The target was a putative transposase from Caldilinea, or possibly a single domain of that protein.

Target sequence: MAQPPAHPTARMTRMEVLHPHYASLDIHKKTVVACALTTEPNGRLRRQIRTFGTMTAELLALGDRLQTLGVRTVVMESTSEFWKPVYDLLEGRFELLVVNA

The binder was a helical minibinder of 83 residues.

Starting design: MIEEIFKLFAKVKEEMKNDKEIYKRLDNLEKQFEKNVKEGKLSGVILARYMSRLAILEERVKSKKIKSEFDAAIYALEMLSLQ

This is the structural model for those sequences.
Amino acid sequence: MAQPPAHPTARMTRMEVLHPHYASLDIHKKTVVACALTTEPNGRLRRQIRTFGTMTAELLALGDRLQTLGVRTVVMESTSEFWKPVYDLLEGRFELLVVNA
Amino acid sequence: MIEEIFKLFAKVKEEMKNDKEIYKRLDNLEKQFEKNVKEGKLSGVILARYMSRLAILEERVKSKKIKSEFDAAIYALEMLSLQ
Repeated sequence: MAQPPAHPTARMTRMEVLHPHYASLDIHKKTVVACALTTEPNGRLRRQIRTFGTMTAELLALGDRLQTLGVRTVVMESTSEFWKPVYDLLEGRFELLVVNA
Repeated sequence: MIEEIFKLFAKVKEEMKNDKEIYKRLDNLEKQFEKNVKEGKLSGVILARYMSRLAILEERVKSKKIKSEFDAAIYALEMLSLQ
């Protein structure tokens, strides 16, 4: 007997499971540079970089932009205090990872 | 493949040796990558982080030639992630 019919996750490539749409944030006092890495249907990696201000309306626009791009995981560095307000505004919308520099 | 990535890191660092901020960020990324390799901690998410961080630095580079070297490094990381 062959194994059971594939679960949707079982038919995905390891690449698709490991890279579900990702953004990295380079956070400074007054700016956030966001790089979204997404996979196009043809398998190509797409890079989209945009700079946002750090006032609340701009950070909400950042979140909206990332959501529109289908980003699920957002990574930010922990080397300064500037990431904390961004974390607080984005919490609940994405899987947030804070990484030591 | 990993050896090629280290050669590409070294090349972009040399190209940026006169930009202290970018050089320092590249050096930190290279050291973090060395640590990930040594510890066997390379995953798709980790590779995507390096690709993203290099792409952010590339935005600040004005030379088209140097940008192409950044792109080569990013492409090598992408190829590694497909293995």

The site lay mostly on the target's strands, where hydrophobic side chains such as Y22, V33, C35, L37, I49 and V99 were interspersed with the charged D26, R47 and E77. The binder met this surface mainly with helix 3, supported by helices 2 and 4. All structures here were computed, so every effect on binding is a prediction and not a measurement. Each trial was made on, and compared with, the best design so far, called the parent sequence.

## Trial 1: V45L+E78M

With V45L+E78M in the binder, predicted binding went down sharply. In the parent sequence, V45 on helix 3 rested against the target's Y22, and E78 on helix 4 against the target's L45. The variant could not be placed reliably on the target, so its contacts were uncertain and neither edit could be singled out. Both were dropped.

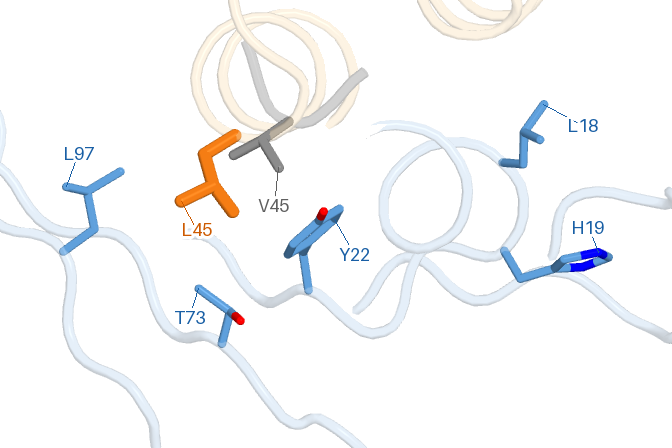
V45L near target L18, H19, Y22, T73 and L97, with the old side chain gray, the new one orange and target residues blue. Dashes in these pictures mark polar contacts in a single prediction; some don't hold up in repeat predictions, and the text doesn't count them.

## Trial 2: E59V

Relative to the parent sequence, E59V made a poorer predicted binder. E59, on helix 3, had lain against the target's I49. Valine might seem a natural partner for isoleucine, but it is shorter than glutamate and less comfortable in a helix. Either could have mattered, though the modelled complex was too uncertain to tell. E59 stayed.

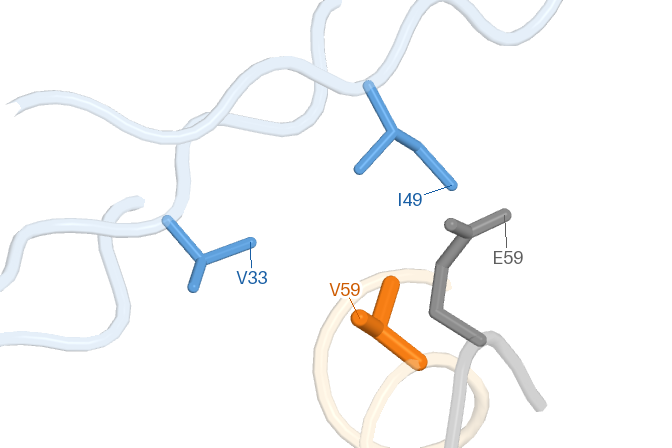
E59V with target V33 and I49.

## Trial 3: S52I

As far as predicted binding went, S52I was strongly detrimental. The small serine on helix 3 had fitted against the target's C35 and L37, and with isoleucine no trustworthy binding arrangement emerged. A plausible reading was that the helix lay too close to the strands here to admit a larger side chain. The edit was discarded.

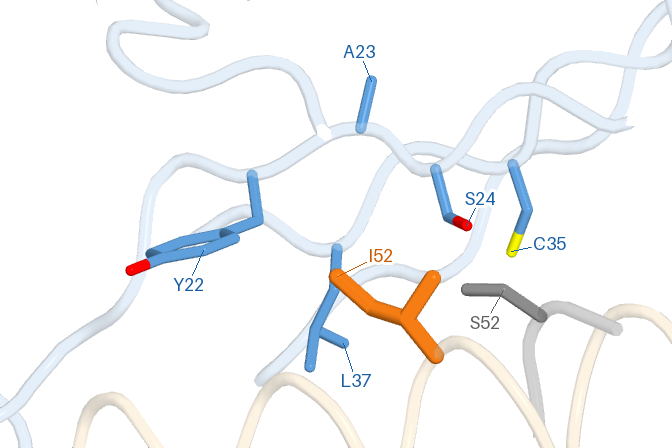
S52I among target Y22, A23, S24, C35 and L37.

## Trial 4: E78L

For the E78L variant, the predicted result was a loss of binding relative to the parent sequence. Glutamate had leaned on the target's L45, whereas leucine only grazed that residue and H19. Binder V45 picked up target L97, but binder M51, S52 and I56 lost touch with target L45, L37 and D26, respectively. The greasier side chain apparently bought no better fit, and E78 was retained.

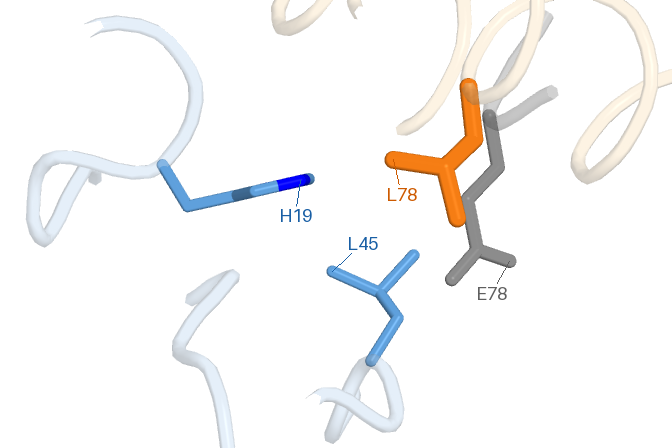
E78L beside target H19 and L45.

## Trial 5: R49F

Carrying R49F, the binder was predicted to attach much more firmly. Arginine on helix 3 had lain along the target's Y22 and V99. Phenylalanine kept V99 and settled against V75 and E77 in place of Y22. Binder V45 also reached target L97, while binder I56 and I74 let go of target D26 and R47.

The gain probably came from covering a largely hydrophobic patch with a flat, rigid ring, avoiding the cost of confining a flexible, charged side chain there. R49F entered the parent sequence.

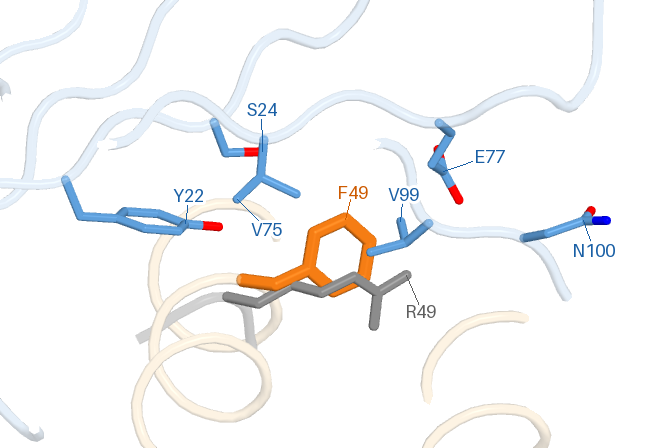
R49F with target Y22, S24, V75, E77 and V99.

## Trial 6: R53Q

Under R53Q, the computed affinity moved downward. R53, on helix 3, had formed a salt bridge with the target's E77, lain against D26, and hydrogen-bonded to S24 and the backbone of L25. Glutamine preserved only the bond to S24. Being shorter and neutral, it seemed unable to serve this acidic part of the site, so arginine remained.

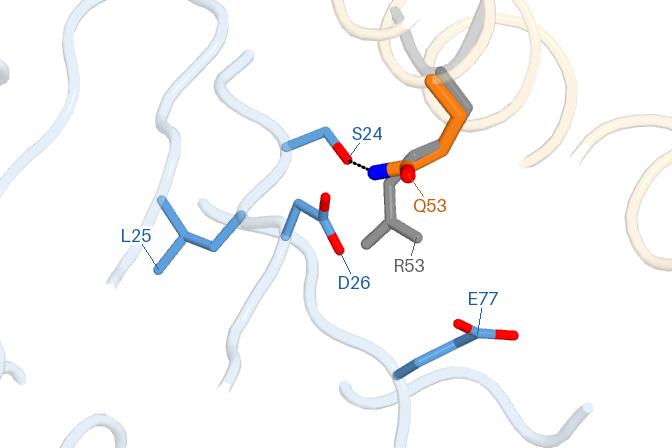
R53Q with target S24, L25, D26 and E77.

## Trial 7: A55V+E59N

When A55V+E59N was made on helix 3, predicted binding went down. Binder A55 had only brushed the target's C35, R47 and I49, and valine pressed against them more fully. N59 still met target I49, as glutamate had, while binder E78 lost target L45. Fuller local packing thus did not guarantee a better design. The cost could not be assigned to either edit, and neither was kept.

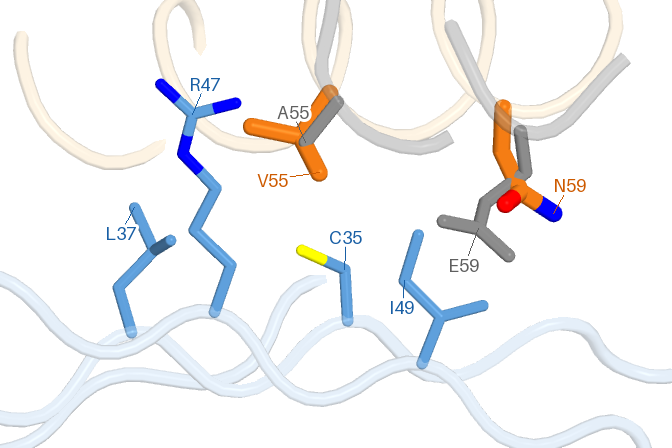
A55V+E59N with target C35, L37, R47 and I49.

## Trial 8: K35I

Compared with the parent sequence, K35I gave a roughly equivalent predicted binder. Neither lysine nor isoleucine at this helix 2 position held a lasting contact with the target, which probably explained the indifference. Binder F49 lost its contact with target V99 without evident cost. The edit was not carried forward.

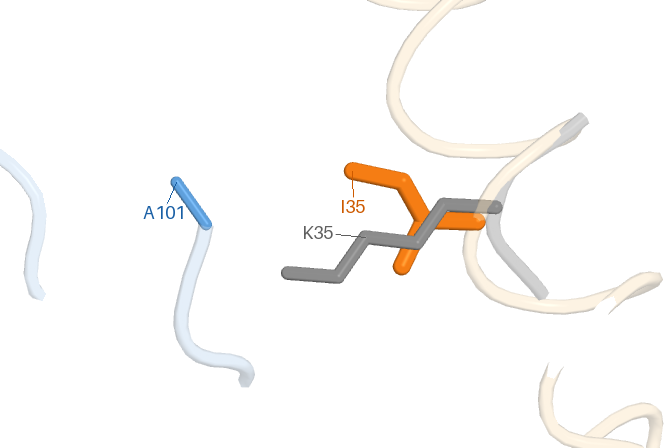
K35I near target A101.

## Trial 9: E59A+I74A

For predicted binding, E59A+I74A was highly detrimental. Alanine at binder position 59 scarcely reached the target's I49, and alanine at 74, on helix 4, gave up a faint contact with the target's R47. Binder A55 moved against R47 instead. Lost coverage of I49 may have contributed, as may weaker support within the binder once I74 was trimmed, but the pair could not separate these ideas. Both edits were rejected.

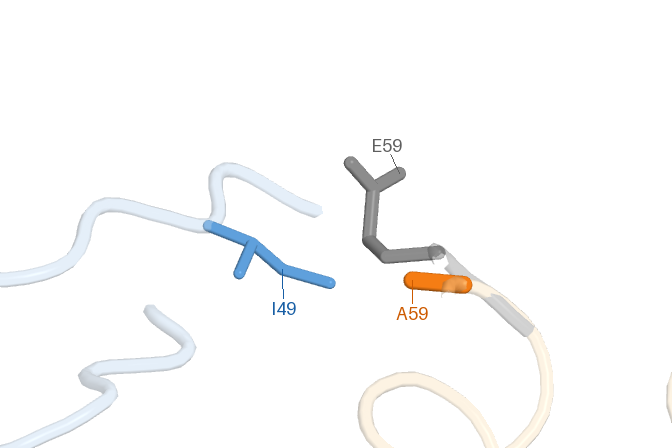
E59A beside target I49.

## Trial 10: G44A+F49W

The G44A+F49W variant came out at about parity with the parent sequence in predicted binding. On helix 3, A44 met the target's L18, where glycine had made no stable contact. W49 kept the ring's contacts with target V75, E77 and V99, and added contact with S24 and a backbone hydrogen bond to Y22. Binder I56 regained target D26, but binder V45 lost target L97. A larger ring appeared tolerable, at least alongside G44A, yet the parent sequence stood.

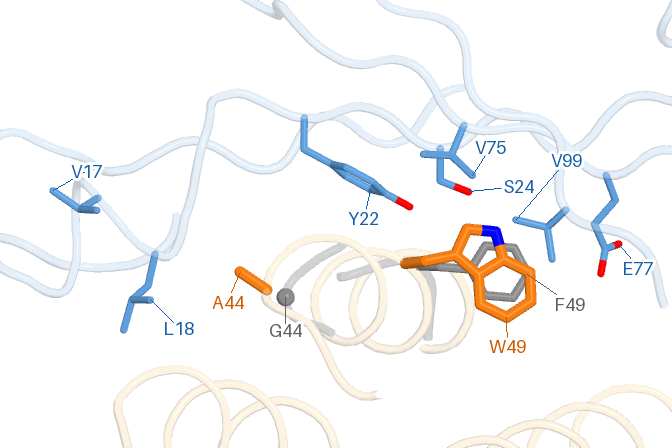
G44A+F49W with target L18, Y22, S24, V75, E77 and V99.

## Trial 11: R25K

Bearing R25K, the binder was expected to attach about as firmly as before. R25, on helix 2, had made a salt bridge with the target's D26, whereas lysine merely skimmed D26 and H28. That bridge therefore seemed dispensable, at least while a positive charge remained nearby. Arginine was left in place.

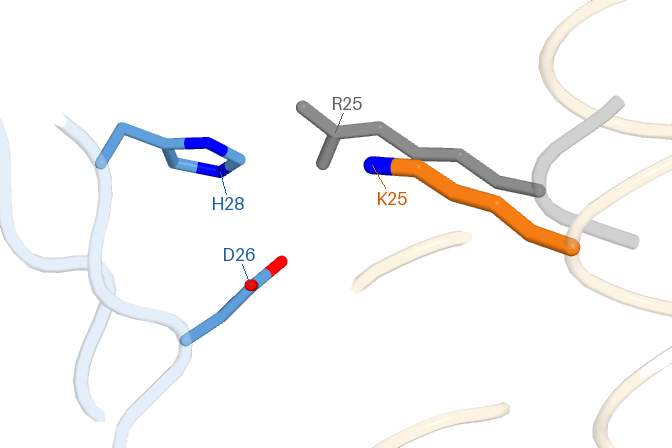
R25K near target D26 and H28.

## Trial 12: V45P

With V45P, the predicted affinity moved upward. In the parent sequence, binder V45 sat against the target's L97. Proline held that contact and added the target's Y22, although binder S52 lost a hydrogen bond to target S24.

Proline usually disrupts the middle of a helix, but this position lay near the start of helix 3, where it is often welcome. Its compact ring may have steadied that turn while fitting against the tyrosine. V45P joined R49F in the parent sequence.

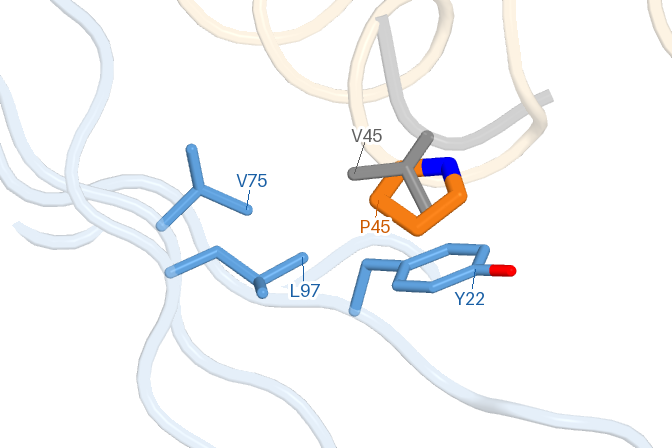
V45P with target Y22, V75 and L97.

## Trial 13: F49M

Once F49M was introduced, predicted binding went down. Methionine stayed against the target's E77 but gave up V75 and V99. Binder R25 also lost its salt bridge to target D26, while binder A55 gained target R47. Hydrophobicity alone seemed insufficient at position 49, since a slender, flexible chain did not cover the patch as a ring had. F49 was kept.

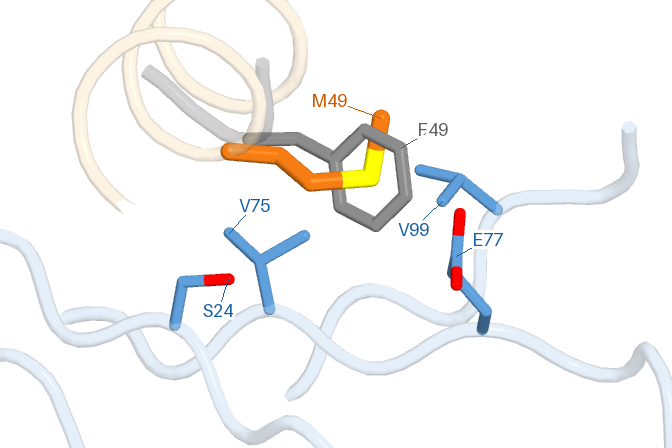
F49M with target S24, V75, E77 and V99.

## Trial 14: S52L

Against the parent sequence, S52L made a far poorer predicted binder. Serine had touched the target's C35, and leucine spread over A23, S24, C35 and L37. Binder A55 and L82 gained target R47 and L18, but binder M51 lost target L37, and R53 lost its hydrogen bond to the target's L25 backbone. As with isoleucine, the likely trouble was bulk in a tight space. The edit was set aside.

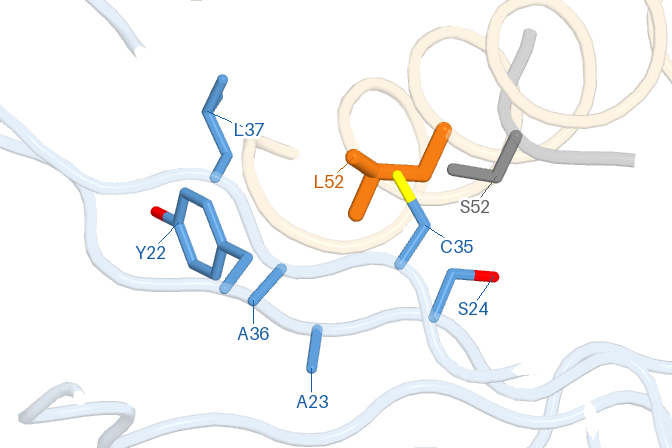
S52L among target A23, S24, C35 and L37.

## Trial 15: F49Y+D71K

In terms of predicted binding, F49Y+D71K was severely detrimental, and the model found no dependable placement for the variant. Binder F49 had covered target V75, E77 and V99, while D71 on helix 4 had formed a salt bridge with the target's R47. Lysine would put like charges together, and tyrosine would bring a hydroxyl to a mostly nonpolar patch. Either might have done the harm, and neither was adopted.

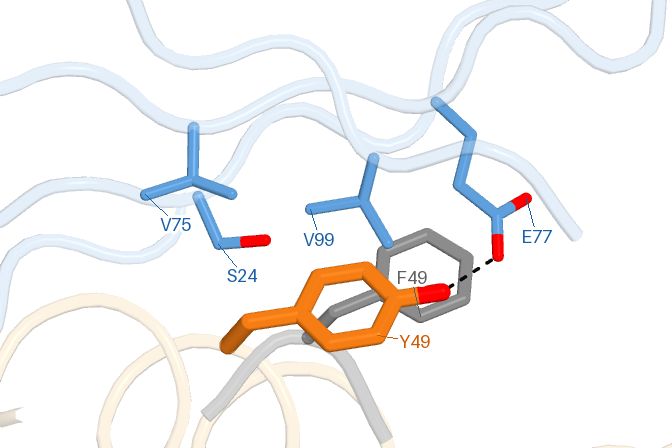
F49Y with target S24, V75, E77 and V99.

## Trial 16: Q32L

For Q32L, the predicted result was near parity with the parent sequence. Glutamine on helix 2 had lightly touched the target's E77, V99, N100 and A101, and leucine settled against V99. This small hydrophobic contact apparently offered no net advantage over the polar residue, so Q32 stayed.

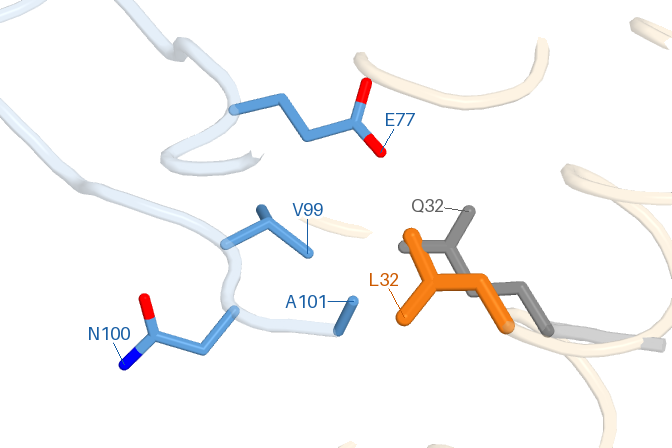
Q32L with target E77, V99, N100 and A101.

## Trial 17: S52G+L82R

Carrying S52G+L82R, the binder was predicted to attach more firmly. Where serine had rested on the target's C35, glycine made only glancing contact with S24, C35 and L37. At the end of helix 4, L82 had had no consistent partner, and arginine just reached the target's M15 and G43. Binder F49 gained a backbone hydrogen bond to target S24 and a contact with M76, while M51 lost target L37 and R53 lost its bond to the target's L25 backbone.

Removing the side chain at 52 may have let helix 3 settle closer, consistent with the predicted losses for larger residues there. Neither edit was tested alone, however, so the credit belonged to the pair. Both entered the parent sequence.

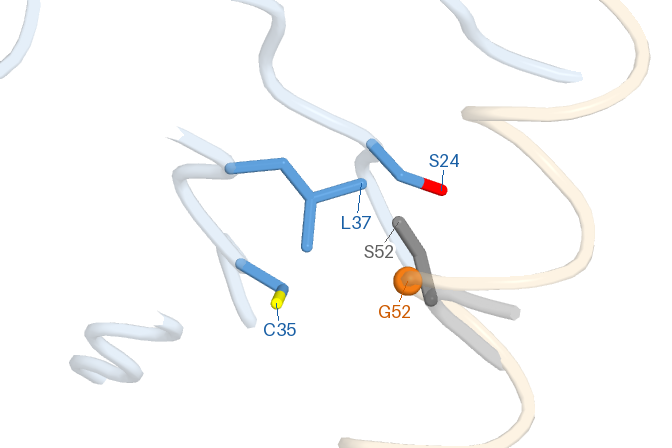
S52G with target S24, C35 and L37.

## Trial 18: K35R

Under K35R, the computed affinity hardly moved. Binder K35 had lacked a steady partner, and arginine reached the backbone of the target's A101 with a hydrogen bond. Meanwhile, binder Q32 traded a hydrogen bond to target E77 for contact with V99. Together with K35I, this suggested a permissive position at the rim of the interface. Lysine remained.

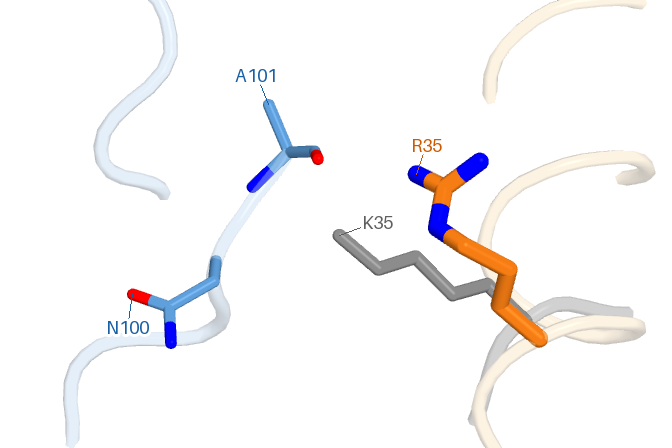
K35R near target N100 and A101.

## Trial 19: I56L

With I56L on helix 3, predicted binding went down. Isoleucine had nestled against the target's V33, C35 and I49. Leucine kept V33 and I49 but exchanged C35 for D26. Binder R53 recovered its bond to the target's L25 backbone, while F49 lost target M76. Branching farther from the backbone probably shifted hydrophobic bulk toward a charged neighbor, and I56 was retained.

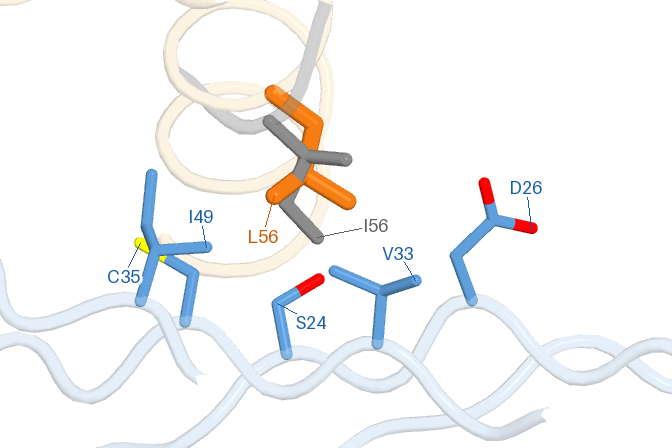
I56L with target S24, D26, V33, C35 and I49.

## The resulting design

The best design overall came from trial 17 and carried V45P+R49F+S52G+L82R. It was predicted to bind far better than the starting design, with a confidently modelled interface.

Final design: MIEEIFKLFAKVKEEMKNDKEIYKRLDNLEKQFEKNVKEGKLSGPILAFYMGRLAILEERVKSKKIKSEFDAAIYALEMLSRQ

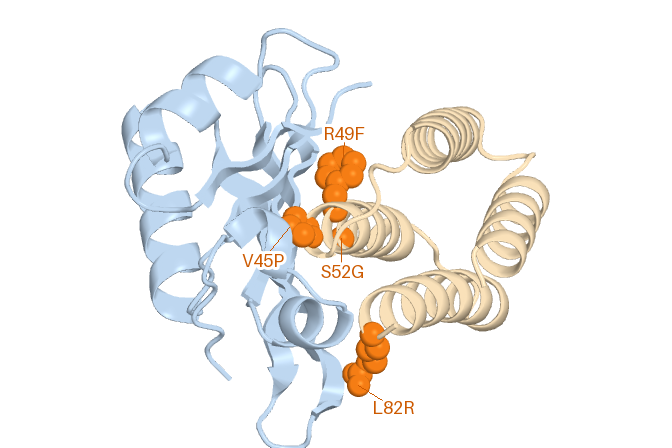
The whole final complex, with the target pale blue, the binder pale orange and side chains that differ from the start as orange spheres.

## What this target wanted

The predictions favored a closely fitted helix 3. At binder position 49 they preferred an aromatic ring over the target's V75, E77 and V99: phenylalanine beat arginine and methionine, and tryptophan was tolerated within a pair of edits. They also favored proline at 45 against target Y22 and L97, arginine at 53 by target D26 and E77, and isoleucine at 56 against target V33, C35 and I49. Position 52 was best kept small, with glycine favored in combination with R82.

Around that core, the predictions supported keeping binder E59 against target I49 and E78 against target L45. Binder E58 and D71 paired with target R47 in the final model, though neither was tested alone. Positions 25, 32 and 35 on helix 2 accepted the substitutions tried with little predicted change. The things to avoid were bulk at 52, a flexible chain at 49, a short neutral residue at 53, and swapping the glutamates at 59 or 78 for hydrophobic residues merely because their target neighbors were hydrophobic.